Shaping a nanobody against a bacterial pyrophosphokinase

Target sequence: MRCYLLGLGSNISPDINIPSACRALDMLGDVLQVSPAIATTTVGDTFTGPFMNQLVILQTELTEITLKENLLAIESRHGREAKTPARKIKDRTIDIDILMSAGNAADCLHARLDESYYREVQQHWLQEENV

Starting nanobody sequence: EVQLVESGGGLVQPGGSLRLSCAASGFTLSNYLMSWVRQAPGKGLEWIGRIQVSGRTSYNPSLESLVTISRDNSKNTLYLQMNSLRAEDTATYYCARGRLTPDNILSSGAYWGQGTTVTVSS

The two are predicted to dock like this:
């Protein structure tokens, strides 16, 4: 089994879609812990509402390739939007990114993250863990 | 700091029921998978069950009909309801933050409470 650090993002009804995605993830393995979902600083693009982000640690037997296929299915069920030429909007009911994998949850928690909004969530999460 | 404090133990008659509490501080309980384990006098640790972040529960098959795990997120508290108690259920009961299995119970790196003692005696 491996631990995956997943990044969730939503700016369409995030108070509904983020928890719903977390429940769907639980069908893929054991959701070990989640960060608080927080509003994060967005950059450049036009969105209809604030983006909320959350980090999730999932333990599963799935390979990264198989996990990614399942995450795309979760996104599709929540977004109803397919990858089509007509879909250009930046708004998301849910996006789920695989950020890393490790042998344990602690390594996922302390992962070096590329995206500023995921680093923002991680910093908030690490502060909560230490207090 | 992360702390778990179990309570609700005591003396109970065979066939009785008891609800144990695990008060969590220093973290948001609903963001973590939480586990219950027990240790009978002179015995090893026994996994009772867990509640996932989603609220889904899983139990040791030998205990499944006797126990229920729940939580109250507004009180940051985890519960273990035990019914139809038997003398063999006499043990110290611990809650833990983290996924525990019979195979990893000592090696998981989980945070543990101090335990609460249940004595089932006629």
């Amino acid at each position: 089994m491996r631990c995956y650090l997943l990044g969730l993002g939503s700016n369409i009804s995030p108070d509904i879609n983020i928890p719903s995605a977390c429940r769907a993830l639980d069908m893929l393995g054991d959701v070990l812990q989640v960060s608080p979902a927080i509003a994060t600083t967005t950059v450049g693009d036009t969105f209809t509402g604030p983006f909320m982000n959350q980090l999730v640690i999932l333990q599963t037997e799935l390979t990264e390739i198989t996990l990614k296929e399942n995450l795309l299915a979760i996104e599709s069920r929540h977004g109803r939007e397919a990858k089509t030429p007509a879909r250009k909007i930046k708004d998301r009911t849910i996006d789920i990114d695989i950020l890393m994998s490790a042998g344990n949850a602690a390594d996922c928690l302390h992962a070096r993250l590329d995206e500023s909004y995921y680093r923002e969530v991680q910093q908030h999460w690490l502060q909560e863990e230490n207090v | 700091e992360v702390q778990l404090v179990e309570s609700g133990g005591g003396l109970v008659q065979p066939g009785g029921s008891l609800r144990l509490s695990c008060a969590a501080s220093g973290f948001t309980l609903s963001n973590y998978l939480m586990s219950w384990v027990r240790q009978a006098p002179g015995k090893g640790l026994e996994w009772i069950g867990r509640i996932q972040v989603s609220g889904r529960t899983s139990y040791n098959p030998s205990l499944e009909s006797l126990v229920t795990i729940s939580r109250d997120n507004s009180k940051n508290t985890l519960y273990l309801q035990m019914n139809s108690l038997r003398a063999e259920d006499t043990a110290t009961y611990y809650c833990a933050r983290g996924r525990l299995t019979p195979d990893n119970i000592l090696s998981s790196g989980a945070y543990w409470g101090q335990g609460t003692t249940v004595t089932v005696s006629s």

The target is 2-amino-4-hydroxy-6-hydroxymethyldihydropteridine pyrophosphokinase from Oceanospirillaceae, and the binder is a nanobody (VHH) of 122 residues. The site centres on a target strand, Asp30 to Val34, which offers backbone hydrogen bonds and the hydrophobic side chains of Val31, Leu32 and Val34. Acidic target residues flank it: Asp26 near one end, and Glu128 and Glu129 on a helix near the other.

In the starting design, Asn31 and Leu33 of the binder's first binding loop, CDR1, pair their backbones with that strand. CDR2 meets target Arg23, Asp26 and the strand, while Arg97 and Arg99 of CDR3 form salt bridges with target Glu129 and Asp30, respectively. Numbering runs sequentially along each chain and follows no antibody scheme.

Each round makes one swap in the running best, which is at first the starting design. All structures and binding effects here are computed predictions, not measurements, and may be mistaken.

Q: Round 1 changes binder valine 53 to isoleucine, in CDR2. How does it fare?

A: It ranks worse and is set aside. Val53 nestles against target Val31 and Val34, whereas the isoleucine variant cannot be placed with confidence. Isoleucine is also hydrophobic and only one carbon larger, so this spot may have little spare room.

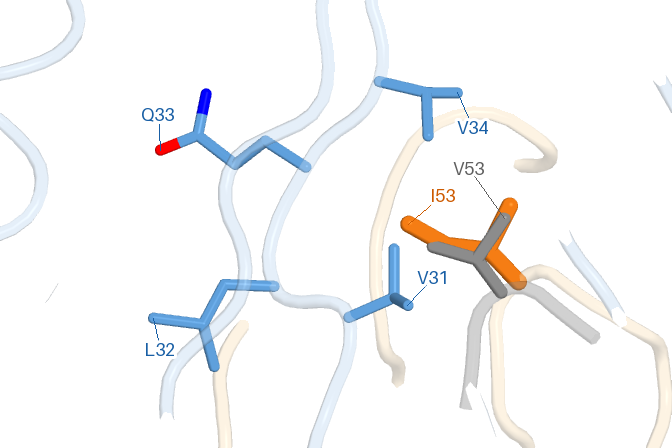
Valine 53 to isoleucine, with the old side chain in gray, the new one in orange, and target Val31, Leu32, Gln33 and Val34 in blue. Only one of the repeated predictions is pictured each time, with dashes for its possible hydrogen bonds; some don't hold up in repeat predictions, and the text doesn't count them.

Q: What happens in round 2, with binder arginine 97 to lysine in CDR3?

A: The predicted effect is negative, so arginine stays. Both side chains form a salt bridge with target Glu129, and the contacts alone do not explain the difference. Arginine's flat, forked tip may simply suit this carboxylate better than lysine's single amine.

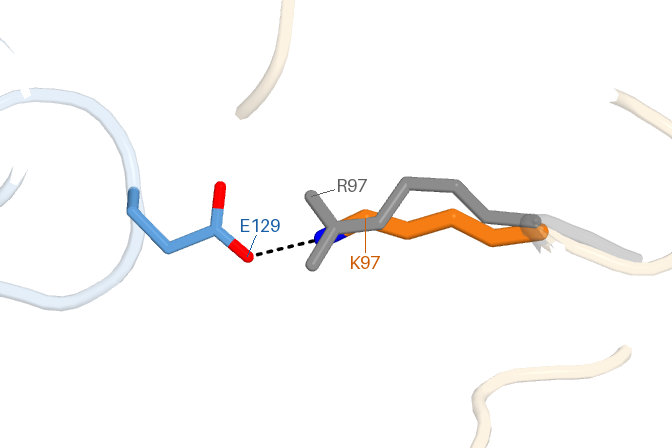
Arginine 97 to lysine, beside target Glu129.

Q: Round 3 tries binder asparagine 31 to valine, in CDR1. What is the result?

A: The variant comes out far behind in the prediction and is dropped. Asn31 lies against target Val34, and their backbones share a hydrogen bond. With valine, no reliable arrangement emerges. A nonpolar side chain that branches close to the backbone may fit poorly where the strand meets the acidic helix.

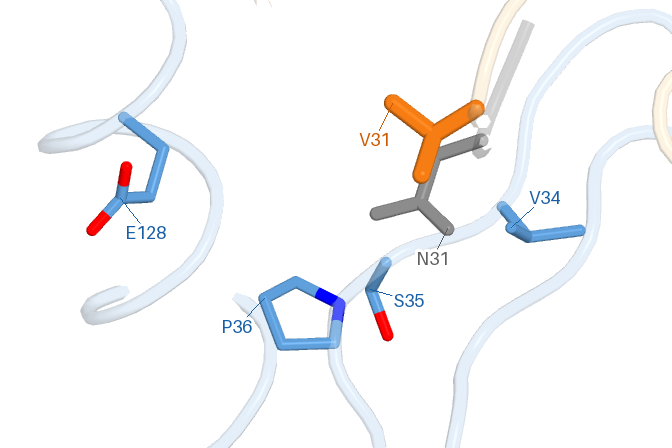
Asparagine 31 to valine, with target Val34, Ser35, Pro36 and Glu128.

Q: Round 4 tries binder asparagine 31 to arginine. What is the result?

A: The modelled interface improves, and this design becomes the running best. Arg31 keeps the backbone pairing with target Val34, adds a hydrogen bond to that residue's backbone, and extends its contact along Ser35 and Pro36. It also forms salt bridges with target Glu128 and Glu129. A long side chain with a positive tip seems to serve both strand and helix, outweighing a lost contact between binder Ser54 and target Arg23.

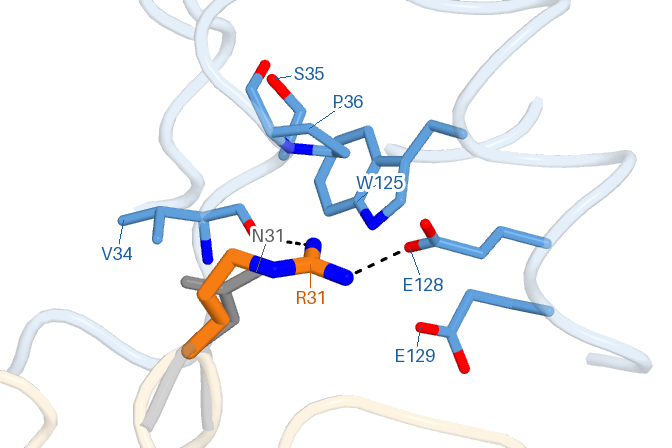
Asparagine 31 to arginine, with target Val34, Ser35, Pro36, Trp125, Glu128 and Glu129.

Q: How does binder arginine 31 to glycine do in round 5?

A: It ranks far worse, and Arg31 is retained. The variant has no dependable placement on the target. Glycine has no side chain to lay along target Val34 to Pro36 or to reach the glutamates, and its flexibility may also loosen the backbone pairing.

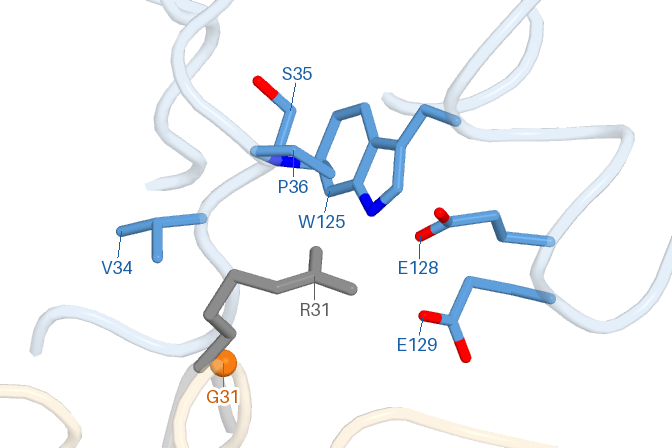
Arginine 31 to glycine, with target Val34, Ser35, Pro36, Trp125, Glu128 and Glu129.

Q: In round 6 the swap is binder proline 102 to glutamate, in CDR3. What follows?

A: The ranking is essentially unchanged, and the running best stands. Neither residue makes lasting contact with the target, which probably explains why an extra negative charge is tolerated here despite the acidic site.

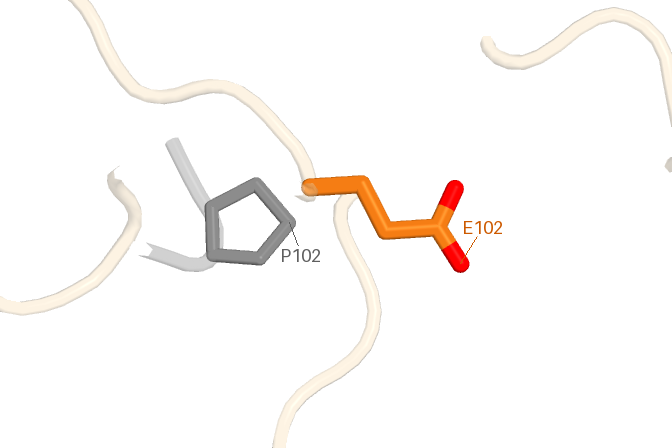
Proline 102 to glutamate, with no target residue near enough to be drawn.

Q: Round 7 changes binder arginine 56 to tryptophan, in CDR2. How does it compare?

A: This variant is predicted to bind more weakly and is not kept. In the running best, Arg56 forms a salt bridge with target Asp26 and a hydrogen bond to its backbone. Tryptophan holds on to nothing, and binder Ser54 also stops resting against Asp26. The cost could come from the missing arginine contacts or from a bulky ring disturbing the loop; this swap alone cannot separate the two.

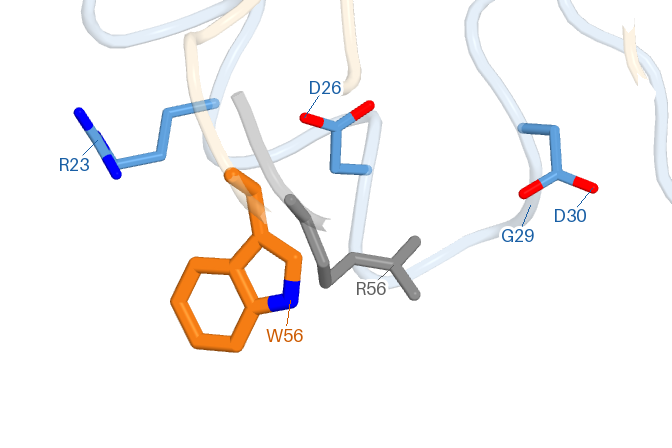
Arginine 56 to tryptophan, near target Arg23, Asp26, Gly29 and Asp30.

Q: What does binder tyrosine 32 to histidine, in CDR1, do in round 8?

A: It comes out about level, and tyrosine stays. Tyr32 leans on target Gln33 and Glu129 and hydrogen-bonds to Trp125 and Glu129. Histidine keeps the Gln33 contact and the bond to Glu129, which suggests that a smaller polar ring can do much of the job.

Elsewhere, binder Arg31 loses its extra bond to target Val34 and its bridge to Glu129, and binder Gln52 no longer presses against target Asp30. Binder Ser54 regains contact with target Arg23.

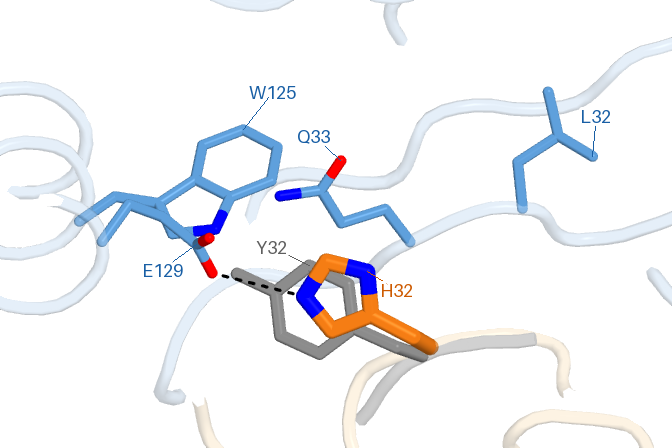
Tyrosine 32 to histidine, among target Leu32, Gln33, Trp125 and Glu129.

Q: Round 9 takes binder tyrosine 111 to alanine, in CDR3. What is the effect?

A: The predicted effect is neutral, and the swap is not carried forward. Tyr111 hydrogen-bonds to the backbone of target Asn130, while alanine has no persistent partner. This bond near the end of the target chain apparently contributes little.

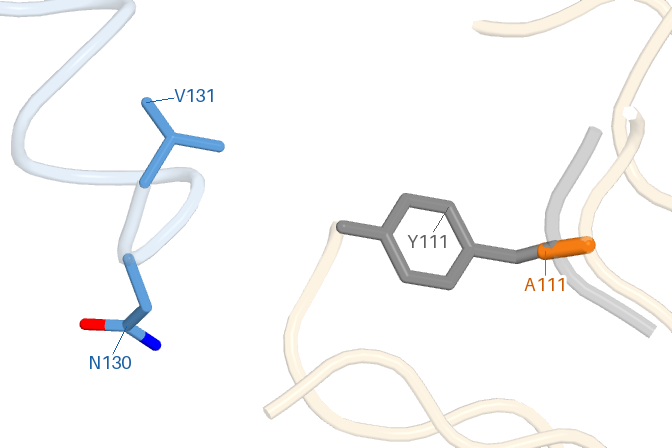
Tyrosine 111 to alanine, beside target Asn130 and Val131.

Q: Where does binder leucine 33 to histidine, in CDR1, land in round 10?

A: The modelled interface deteriorates sharply, so leucine remains. Leu33 sits against target Asp30 and Leu32 and pairs its backbone with Leu32. The histidine variant's position is too uncertain to read contacts from. A polar ring is plausibly a poor neighbour for the target's leucine and may unsettle the backbone pairing too.

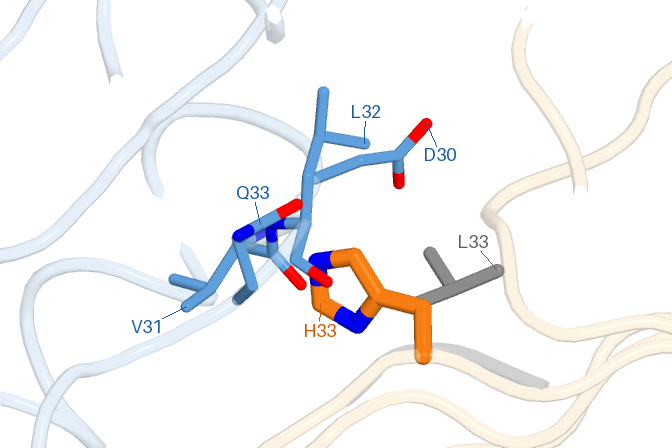
Leucine 33 to histidine, with the variant overlaid on the earlier design's pose beside target Asp30, Val31, Leu32 and Gln33.

Q: Round 11 changes binder arginine 31 to lysine. How does it fare?

A: The predicted effect is strongly negative, and arginine stays. Where Arg31 engages target Val34 to Pro36 and both glutamates, the lysine variant yields no trustworthy complex. Positive charge alone therefore seems insufficient. Arginine's broad guanidinium group, able to donate hydrogen bonds in several directions, may be what matters.

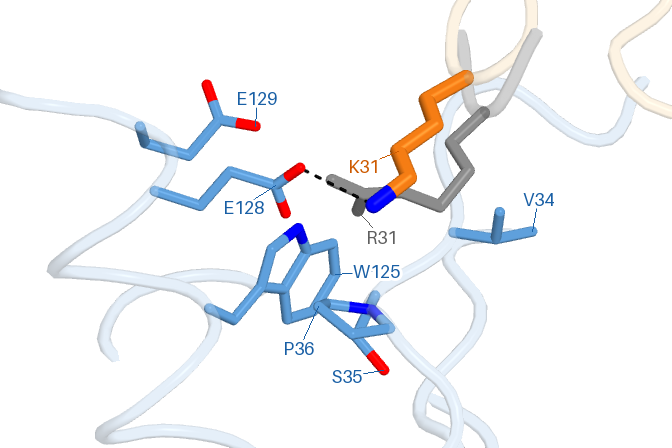
Arginine 31 to lysine, with target Val34, Ser35, Pro36, Trp125, Glu128 and Glu129.

Q: What comes of binder tyrosine 111 to arginine in round 12?

A: The prediction hardly moves, leaving the running best in place. The hydrogen bond to the backbone of target Asn130 disappears, and arginine finds no regular contact to replace it. Together with the alanine result, this suggests that the interface depends little on this side chain.

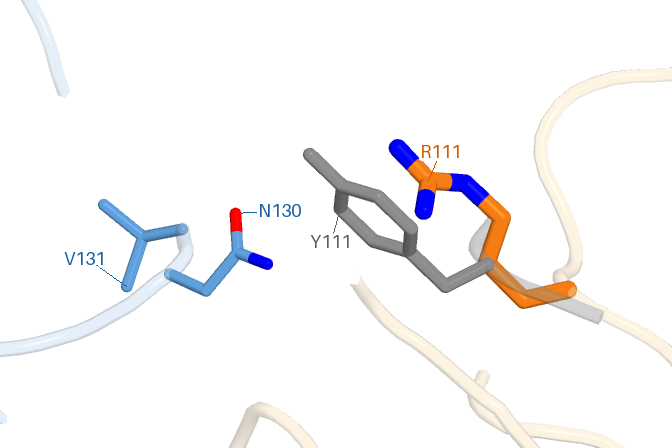
Tyrosine 111 to arginine, beside target Asn130 and Val131.

Q: Round 13 tries binder arginine 56 to alanine. What is the outcome?

A: The two designs rank roughly equally, and Arg56 is retained. Alanine only grazes target Asp26, giving up the salt bridge and the bond to its backbone. Binder Gln52 trades its contacts with target Asp30 for a bond to the backbone of Val31, and binder Arg31 loses its bridge to target Glu129. Meanwhile, binder Thr28 gains a hydrogen bond to target Glu128, and binder Ser54 meets target Arg23.

Since the Arg56 contacts can go without a net cost, tryptophan's setback in round 7 more likely reflects its bulk.

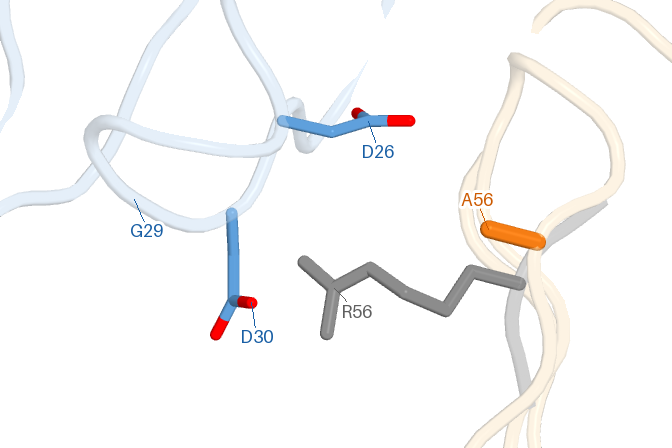
Arginine 56 to alanine, near target Asp26, Gly29 and Asp30.

Q: How does binder arginine 31 to histidine compare in round 14?

A: It comes out behind in the prediction and is set aside. Histidine preserves the backbone pairing and contact with target Val34, but loses the extra hydrogen bond, the reach to Ser35 and Pro36, and the salt bridges. Binder Thr28 gains a bond to target Glu128, while binder Gln52 loses one to target Asp30. Histidine appears to fit the strand but to lack the length and dependable charge to engage the helix.

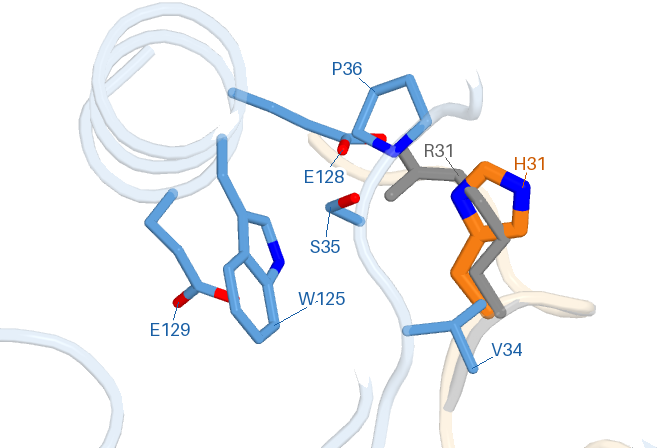
Arginine 31 to histidine, with target Val34, Ser35, Pro36, Trp125, Glu128 and Glu129.

Q: In round 15 the swap is binder tyrosine 32 to glutamate. What follows?

A: The design ranks worse, so Tyr32 remains. Glutamate still touches target Gln33, but it loses the hydrogen bonds to Trp125 and Glu129 and puts a negative charge close to Glu129. Binder Arg31 also loses its bridge to that residue, and binder Arg99 its contact with target Leu32. Because histidine is tolerated here, charge repulsion is a likelier cause than the absence of tyrosine itself.

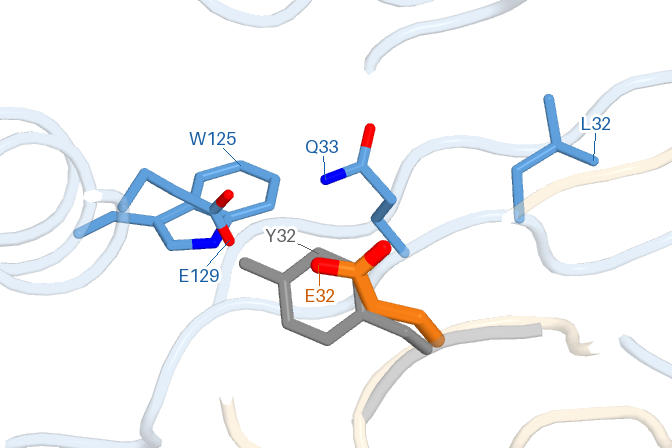
Tyrosine 32 to glutamate, among target Leu32, Gln33, Trp125 and Glu129.

Q: What does binder phenylalanine 27 to valine, in CDR1, do in round 16?

A: It makes no appreciable difference to the prediction and is not adopted. Phe27 only brushes target Glu129, and valine makes no consistent contact. Binder Arg31 again loses its bridge to Glu129, as in the level results of rounds 8 and 13, so that particular bridge looks dispensable.

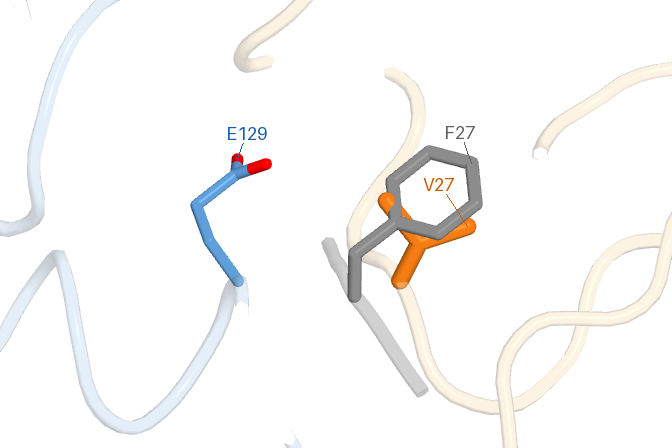
Phenylalanine 27 to valine, near target Glu129.

Q: Round 17 changes binder serine 58 to tyrosine, in CDR2. How does it fare?

A: It comes out far ahead in the prediction and becomes the running best. Neither serine nor tyrosine is in sustained contact with the target, and binder Gln52 loses its close packing against target Asp30. The contacts do not explain the gain. The larger ring might steady the nanobody's own loops, but that is conjecture.

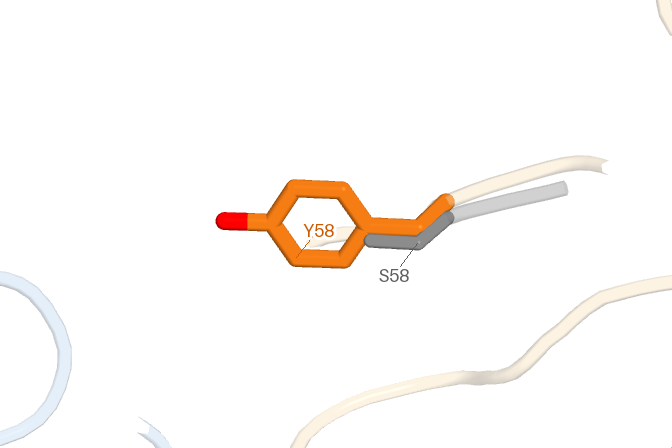
Serine 58 to tyrosine, with no target residue near enough to be drawn.

The best design overall carries asparagine 31 to arginine and serine 58 to tyrosine. It ranks far better than the start, and its interface is predicted with confidence.

Final nanobody sequence: EVQLVESGGGLVQPGGSLRLSCAASGFTLSRYLMSWVRQAPGKGLEWIGRIQVSGRTYYNPSLESLVTISRDNSKNTLYLQMNSLRAEDTATYYCARGRLTPDNILSSGAYWGQGTTVTVSS

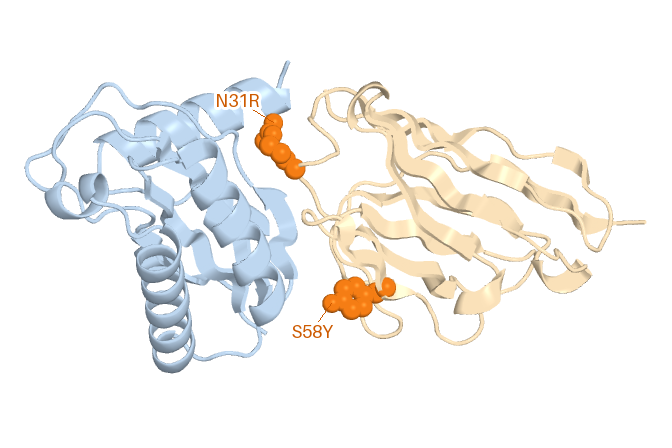
The whole final complex, with the target in pale blue, the binder in pale orange, and the changed side chains, Arg31 and Tyr58, as orange spheres.

Against this target, the predictions favor a binder whose CDR1 pairs with the exposed strand through positions 31 and 33. Arginine is the best residue tried at 31, where it follows target Val34 to Pro36 and bridges to Glu128. Position 32 suits a polar ring, tyrosine or histidine, that can hydrogen-bond to target Glu129. Leucine at 33 and valine at 53 supply the hydrophobic fit against the strand.

Around that core, the favored design answers the target's acids with positive and polar side chains. Binder Arg97 bridges to target Glu129, and binder Arg50 and Arg99 to target Asp30. Binder Gln52 and Ser54 hydrogen-bond to target Asp26, and binder Thr28 to target Glu128. Of these, only position 97 is tested by a swap. Tyrosine at 58 is strongly favored for reasons that remain unclear, while binder positions 27, 102 and 111 tolerate the replacements tried.

The predictions argue against treating lysine as a stand-in for arginine at binder position 31 or 97, and against valine, glycine or, less severely, histidine at 31. They also disfavor a negative charge at 32, a polar ring at 33, and added bulk at 53 or 56.